Client: The target is the toxin MazF: MERLVKGDVVVLPFPFSDMSNSKKRPAFVLAKLPGEDIILCMITSAVKTDNYSITLNDNDFESGTLRKNSNIRPNRIFTADKSLILYKVGHLKNDKIDEVENKLVNILTG

The starting design is a 77-residue minibinder: DPRILIRLHRIFRRRYGGASPELDRLGNRMARYLRQGNYRKAVRTFSRIMIAIDRYLGREDDFDADLEAFLDWLDQD

The two are predicted to dock like this:
Amino acid sequence: MERLVKGDVVVLPFPFSDMSNSKKRPAFVLAKLPGEDIILCMITSAVKTDNYSITLNDNDFESGTLRKNSNIRPNRIFTADKSLILYKVGHLKNDKIDEVENKLVNILTG
Amino acid sequence: DPRILIRLHRIFRRRYGGASPELDRLGNRMARYLRQGNYRKAVRTFSRIMIAIDRYLGREDDFDADLEAFLDWLDQD
């Protein structure tokens, strides 16, 4: 697997509450921690707009694509071991990456 | 960079400290993980904090139950 960097969009398993089923869901790589852990930002395809959701479309990708309009959720971050990541789908343009980071800070200060 | 986690925790405590027992418990838990250098758990606790802030403010999201289940699943490893 290629090295993961901030701004990558990746796919990982996202199990249902019964833990025997899973869906693949995209996530935005926000940062790396020491070791094998990465900080991820949830990406949803649901059209639910709050004050913090950031639209994500094909024009925001420097490379790759998700093929659907989506929303990055800066207020829904988590960690996972990078071995949990199934594959990388692309990388976002720097302006979009900056937008995500700025929104995270604004959520806490707003 | 673990320093951003400390900064986020400090901002959270400044704004929401004393607001509810749930938010205080989560803040204490995140602080413990940060002192232990357990940044994996610190970030996961922060994820629960973000959900709890929205719950406290009455801004719950439909997918939050799925995210909490996902966090529970991750914590089993």

How does it sit?

Consultant: All structures and binding outcomes here come from computation, not laboratory measurement. The binder's first helix lies against the target's C-terminal end, around Leu108. Its third helix follows target strand residues Ile77 to Thr79, and its fourth covers target Phe14, Pro15 and Met42. Salt bridges reach target residues including Asp37 and Arg76.

Client: With L8I and F63M, would it hold the target more firmly?

Consultant: No, the predicted hold is about the same. Binder position 8 still touches target Leu108. Met63 keeps target Met42 and Thr44 but trades Arg73 and Arg76 for Arg25. The start remains the running best.

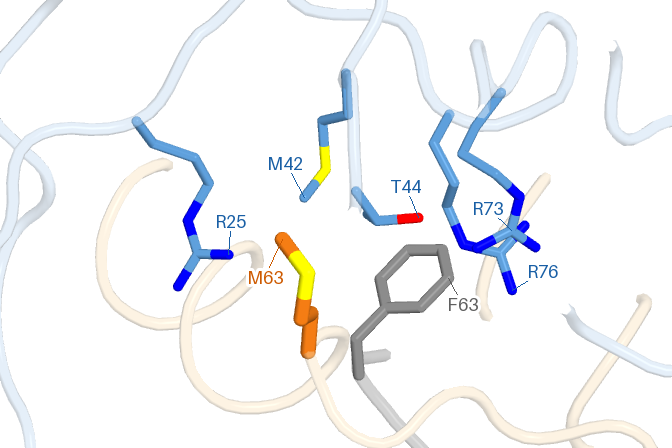
F63M near target Met42, Thr44 and Arg76, with the old side chain gray, the new one orange and target residues blue. Dashes in these pictures mark polar contacts in a single prediction; the text goes by what most predictions agree on, which may be fewer bonds.

Client: Should R40E enhance or reduce affinity?

Consultant: It is expected to reduce it. Binder Arg40, on the third helix, pairs with target Asp37 and Asp81. Glutamate would plausibly repel both, though this variant has no reliable pose to inspect.

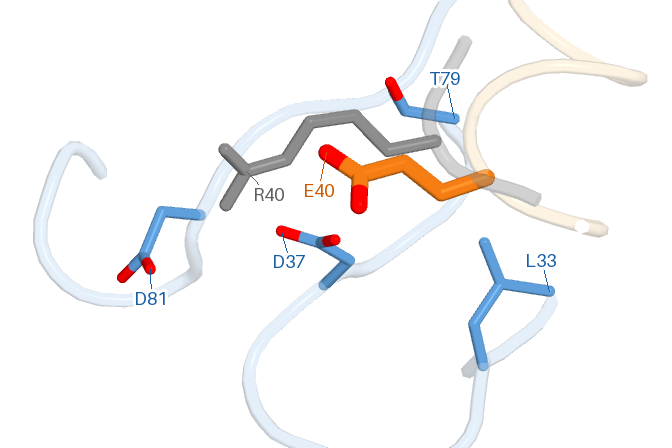
R40E near target Asp37 and Asp81.

Client: How do L5F and F70D affect binding?

Consultant: The predicted effect is neutral. Binder Phe5 reaches target Leu30 and Ile39, where leucine had no steady contact. Position 70 leaves a hydrophobic patch to hydrogen-bond with target Ser45 and Ala46. The pose shifts, and gains may offset losses.

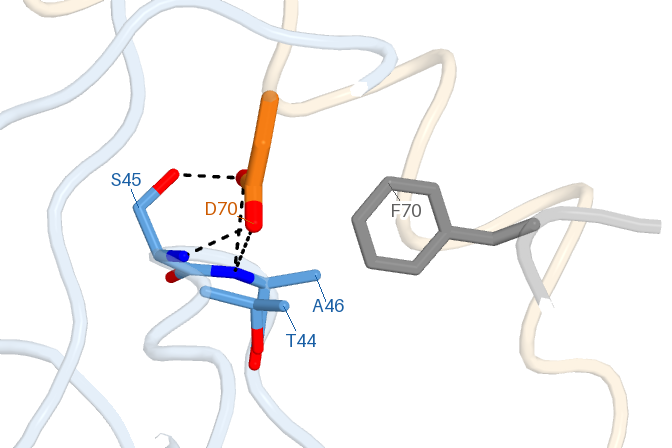
F70D near target Thr44, Ser45 and Ala46, with the old binder laid onto the new pose.

Client: Does R44L with F46W retain, exceed or fall short of the running best's binding?

Consultant: It retains it in the model. Binder Leu44 replaces hydrogen bonds to target Thr79 with packing, and the larger ring at 46 moves from target Ile77 to Leu108.

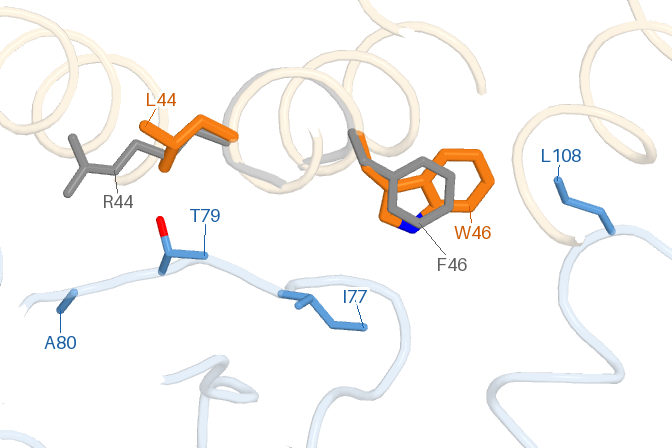
R44L and F46W near target Ile77, Thr79 and Leu108.

Client: Is the R40K variant a poorer binder?

Consultant: No, it is predicted to be equivalent. Lysine keeps the salt bridge to target Asp37 but loses Asp81. Set beside the glutamate result, this suggests that positive charge matters more than arginine's shape.

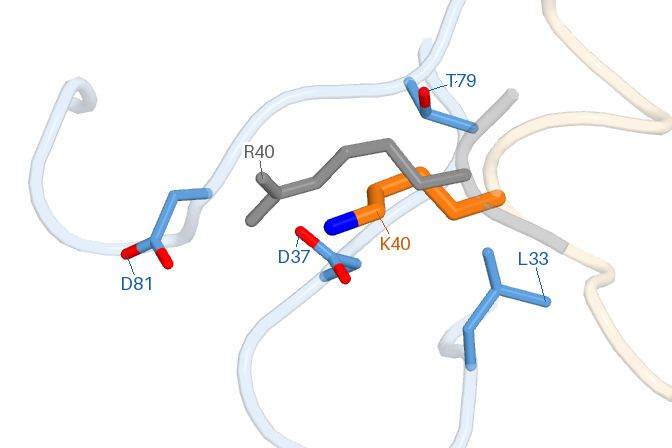
R40K near target Asp37, Thr79 and Asp81.

Client: Do S47G and I51L tighten or loosen the modelled complex?

Consultant: Neither. Glycine removes the binder's hydrogen bond to the backbone of target Ile77, while leucine rests on target Arg76 as isoleucine did. A new hydrogen bond from binder Arg59 to target Tyr52 may compensate.

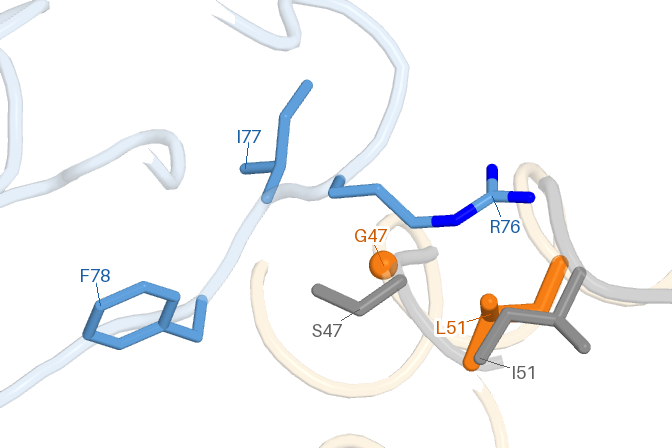
S47G and I51L near target Arg76, Ile77 and Phe78.

Client: Would W73L with L74M give a firmer hold?

Consultant: No, the computed hold is similar. Binder Trp73's packing on target Pro15, Met19 and Leu84 disappears, and neither new residue makes steady contact. Binder Asp66 gains hydrogen bonds to target Ser17, perhaps balancing that.

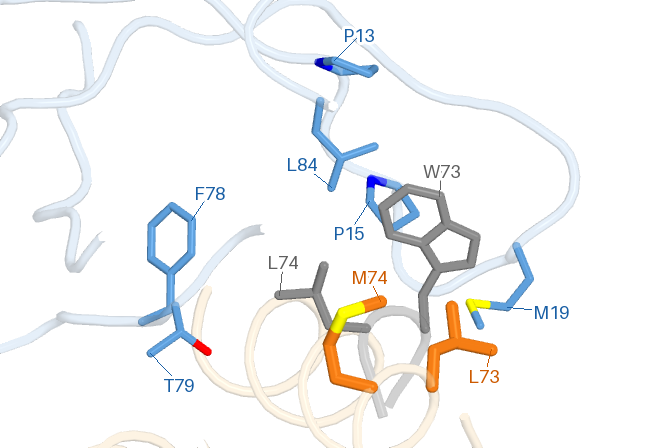
W73L and L74M near target Pro15, Met19 and Leu84.

Client: Is R40E with R44K likely to raise or lower affinity?

Consultant: It is expected to lower it. The arginines engaged target Asp37, Asp81 and Thr79, and their replacements cannot be placed reliably. Charge reversal is the likely cause, since R40E also hurts alone.

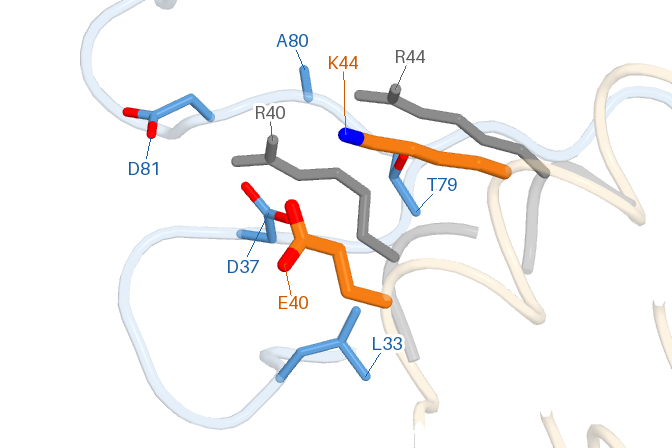
R40E and R44K near target Asp37, Thr79 and Asp81.

Client: What is the effect of F63Y?

Consultant: Predicted binding improves greatly, making this the running best. Binder Phe63 lay against target Met42, Thr44, Arg73 and Arg76, yet tyrosine has no steady partner. The pose shifts: binder Asp1, Pro2 and Ile4 now meet target Lys32, Pro34 and Leu30, while the third helix loses some contacts. That N-terminal grip may supply the gain, but the contacts don't explain how an added hydroxyl produces it.

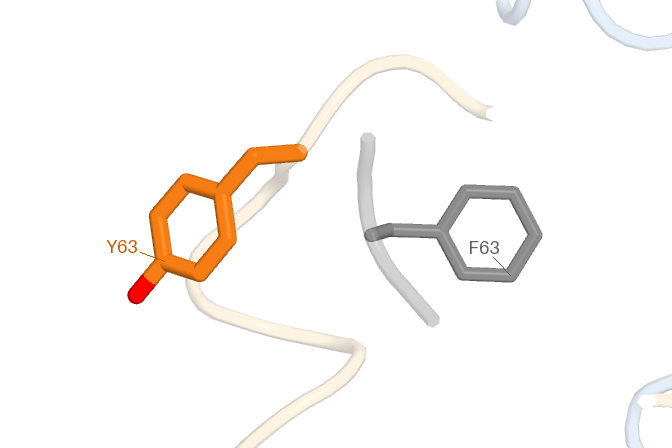
F63Y, with the old binder laid onto the new pose and no target residue close enough to draw.

Client: Does adding I11L match, exceed or fall short of that design?

Consultant: Its predicted binding falls short, so the change is left out. Leucine, on the first helix, adds target Thr109 to the existing Leu108 contact. Losses elsewhere may outweigh this, including binder Ile4 on target Leu30 and binder Val43 on target Ile77.

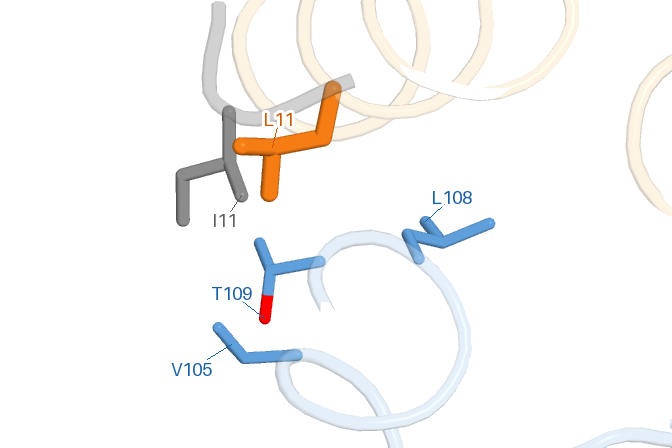
I11L near target Val105, Leu108 and Thr109.

Client: Does I11L together with L67F make a poorer binder?

Consultant: No, a better one by prediction, and both changes carry forward. Binder Leu11 now spans target Val105, Leu108 and Thr109. On the fourth helix, Leu67 touched only target Arg76, whereas phenylalanine also reaches Met42 and Phe78. Only L67F separates this round from the previous one, so the larger ring probably makes the difference by covering more hydrophobic surface.

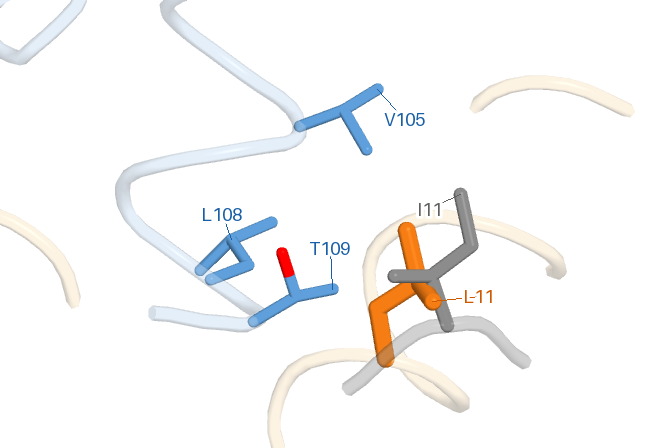
I11L in the double variant, near target Val105, Leu108 and Thr109.

Client: In the model, do D1W and I51W tighten or loosen the complex?

Consultant: They loosen it greatly. Binder position 1 loses its backbone hydrogen bond with target Lys32, and position 51 its faint contact with target Arg76. The salt bridge from binder Asp54 to that arginine also goes. Neither tryptophan packs well, but the blame cannot be divided.

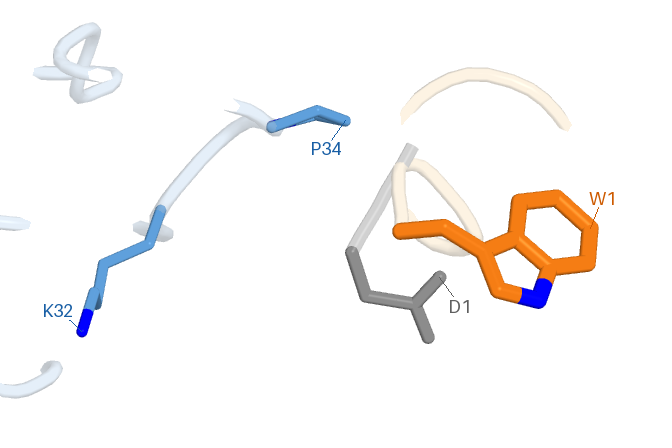
D1W near target Lys32 and Pro34.

Client: Would D64M make the binder hold on more firmly?

Consultant: Yes, the predicted hold is firmer, and it joins the running best. Methionine gives up a salt bridge with target Arg76 and only grazes it. The benefit may be indirect, as binder Tyr63 gains target Phe14 and binder Arg15 gains target Thr109.

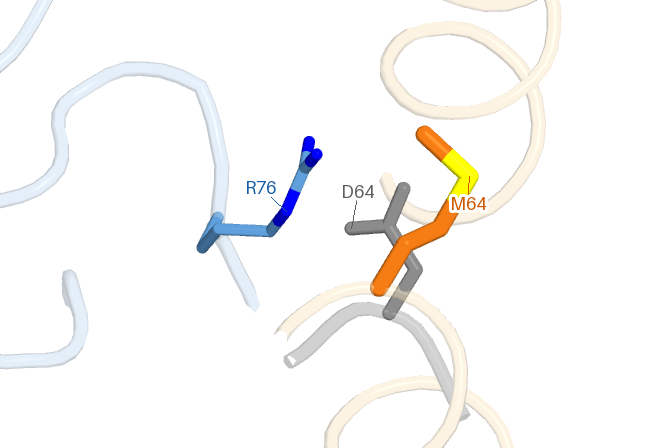
D64M near target Arg76.

Client: Should reverting with L11I enhance or reduce affinity?

Consultant: It is expected to reduce it, so leucine stays. Isoleucine keeps target Leu108 but loses Val105. Leucine is favored in the designs where it reaches Val105, which it misses when first tried alone, so its value seems to depend on the surrounding design.

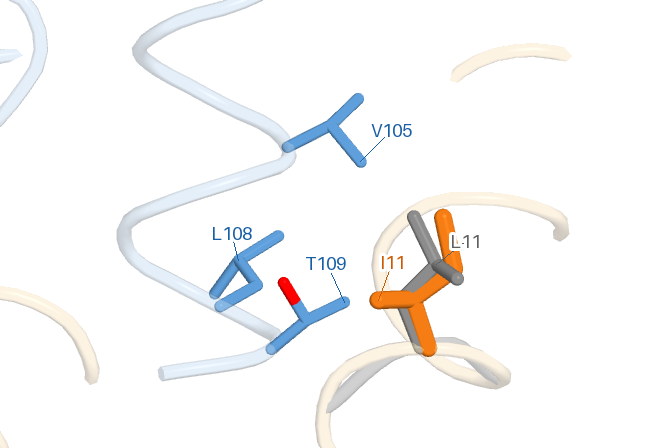
L11I near target Val105 and Leu108.

Client: How would you characterise Y39V?

Consultant: Strongly unfavorable for predicted binding. Binder Tyr39, on the third helix, covers target Leu33 and Pro34, while the smaller valine reaches only Leu33. Binder Asp1, Pro2 and Ile4 also lose contacts, suggesting that the ring supports the N-terminal grip.

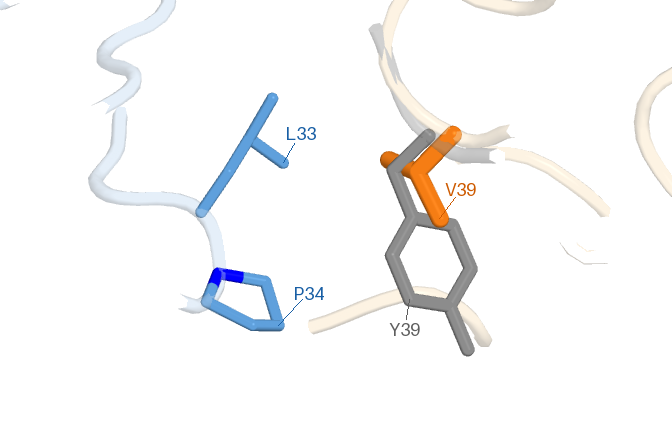
Y39V near target Leu33 and Pro34.

Client: Where does D62G stand against the running best?

Consultant: It retains the predicted binding and is not carried forward. Binder Asp62 only brushes target Lys48, and glycine only brushes target Met19, so little seems to rest on this side chain.

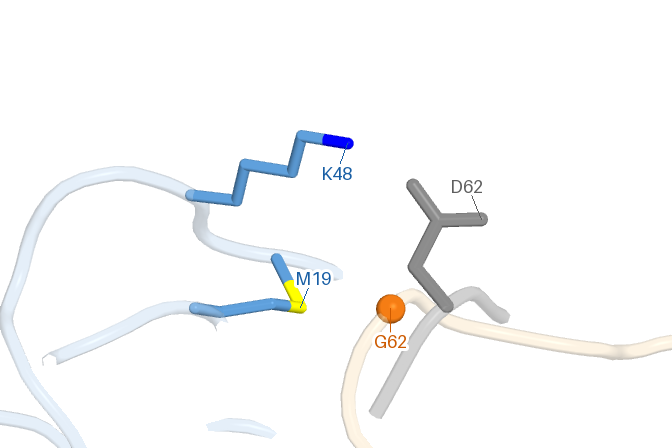
D62G near target Met19 and Lys48.

Client: Is the variant with L8F and R15M a poorer binder?

Consultant: Yes, far poorer in the prediction. Binder Phe8 keeps target Leu108 but loses Leu104. Met15 gives up arginine's packing on target Leu108 through Gly110 and its hydrogen bond to the Gly110 backbone. The N-terminal grip is displaced too, and either change could be responsible.

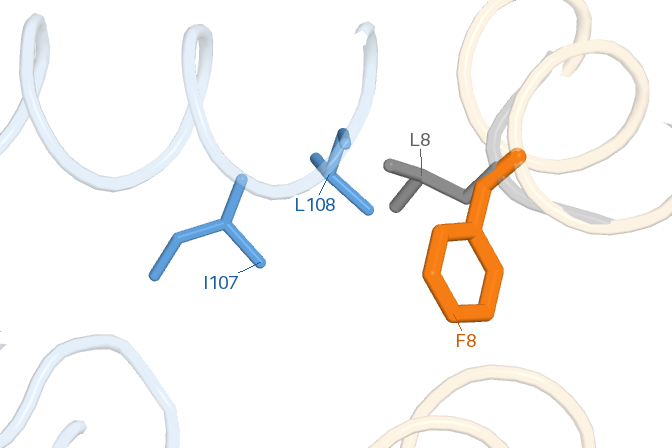
L8F near target Ile107 and Leu108, with the old binder laid onto the new pose.

Client: Does R15L alone tighten or loosen the modelled complex?

Consultant: It loosens it greatly. Leucine merely skims target Leu108, and the N-terminal grip slips again. Arginine's length and hydrogen-bonding tip probably suit the end of the target chain, and neither leucine nor methionine offers that combination.

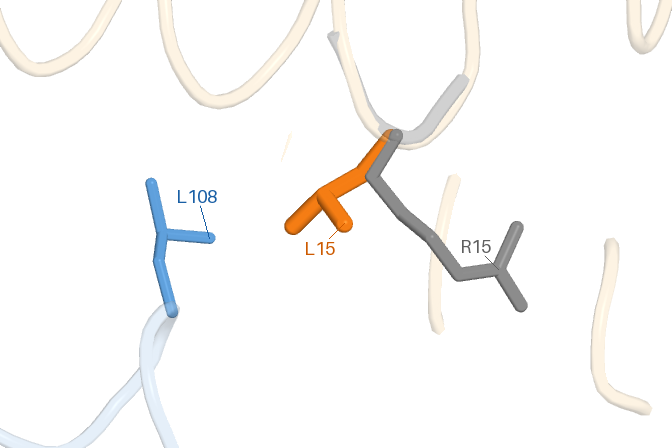
R15L near target Leu108, with the old binder laid onto the new pose.

Client: Which design is best overall?

Consultant: The one carrying I11L, F63Y, D64M and L67F, which has a confidently modelled interface and is predicted to bind far better than the start: DPRILIRLHRLFRRRYGGASPELDRLGNRMARYLRQGNYRKAVRTFSRIMIAIDRYLGREDDYMADFEAFLDWLDQD

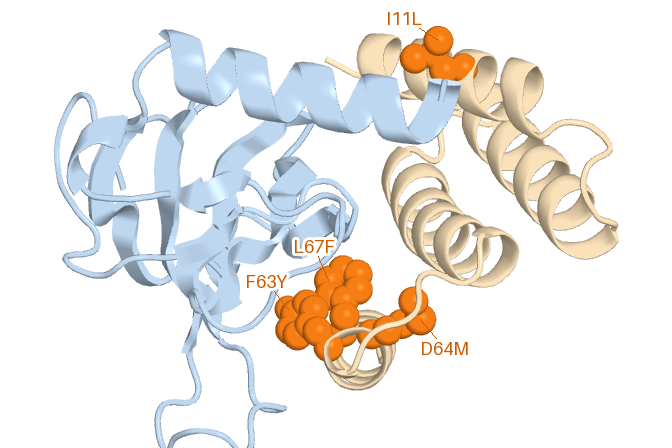
The final complex, with the target pale blue, the binder pale orange and side chains that differ from the start as orange spheres.

Client: What does this target want from a binder?

Consultant: The predictions favor arginine at binder position 15 for the target's C-terminus, tyrosine at 39 over target Leu33 and Pro34, and a positive charge at 40 facing target Asp37. They also favor phenylalanine at 67 against target Met42 and Phe78, accompanied by leucine at 11 reaching target Val105. Tyrosine at 63 and methionine at 64 help, apparently indirectly.

They disfavor an acid at 40, a hydrophobic replacement at 15, a small side chain such as valine at 39, and paired tryptophans at 1 and 51. Above all, they favor keeping the binder's N-terminus against target Leu30 to Pro34, since every large predicted loss includes losing the backbone hydrogen bond to target Lys32.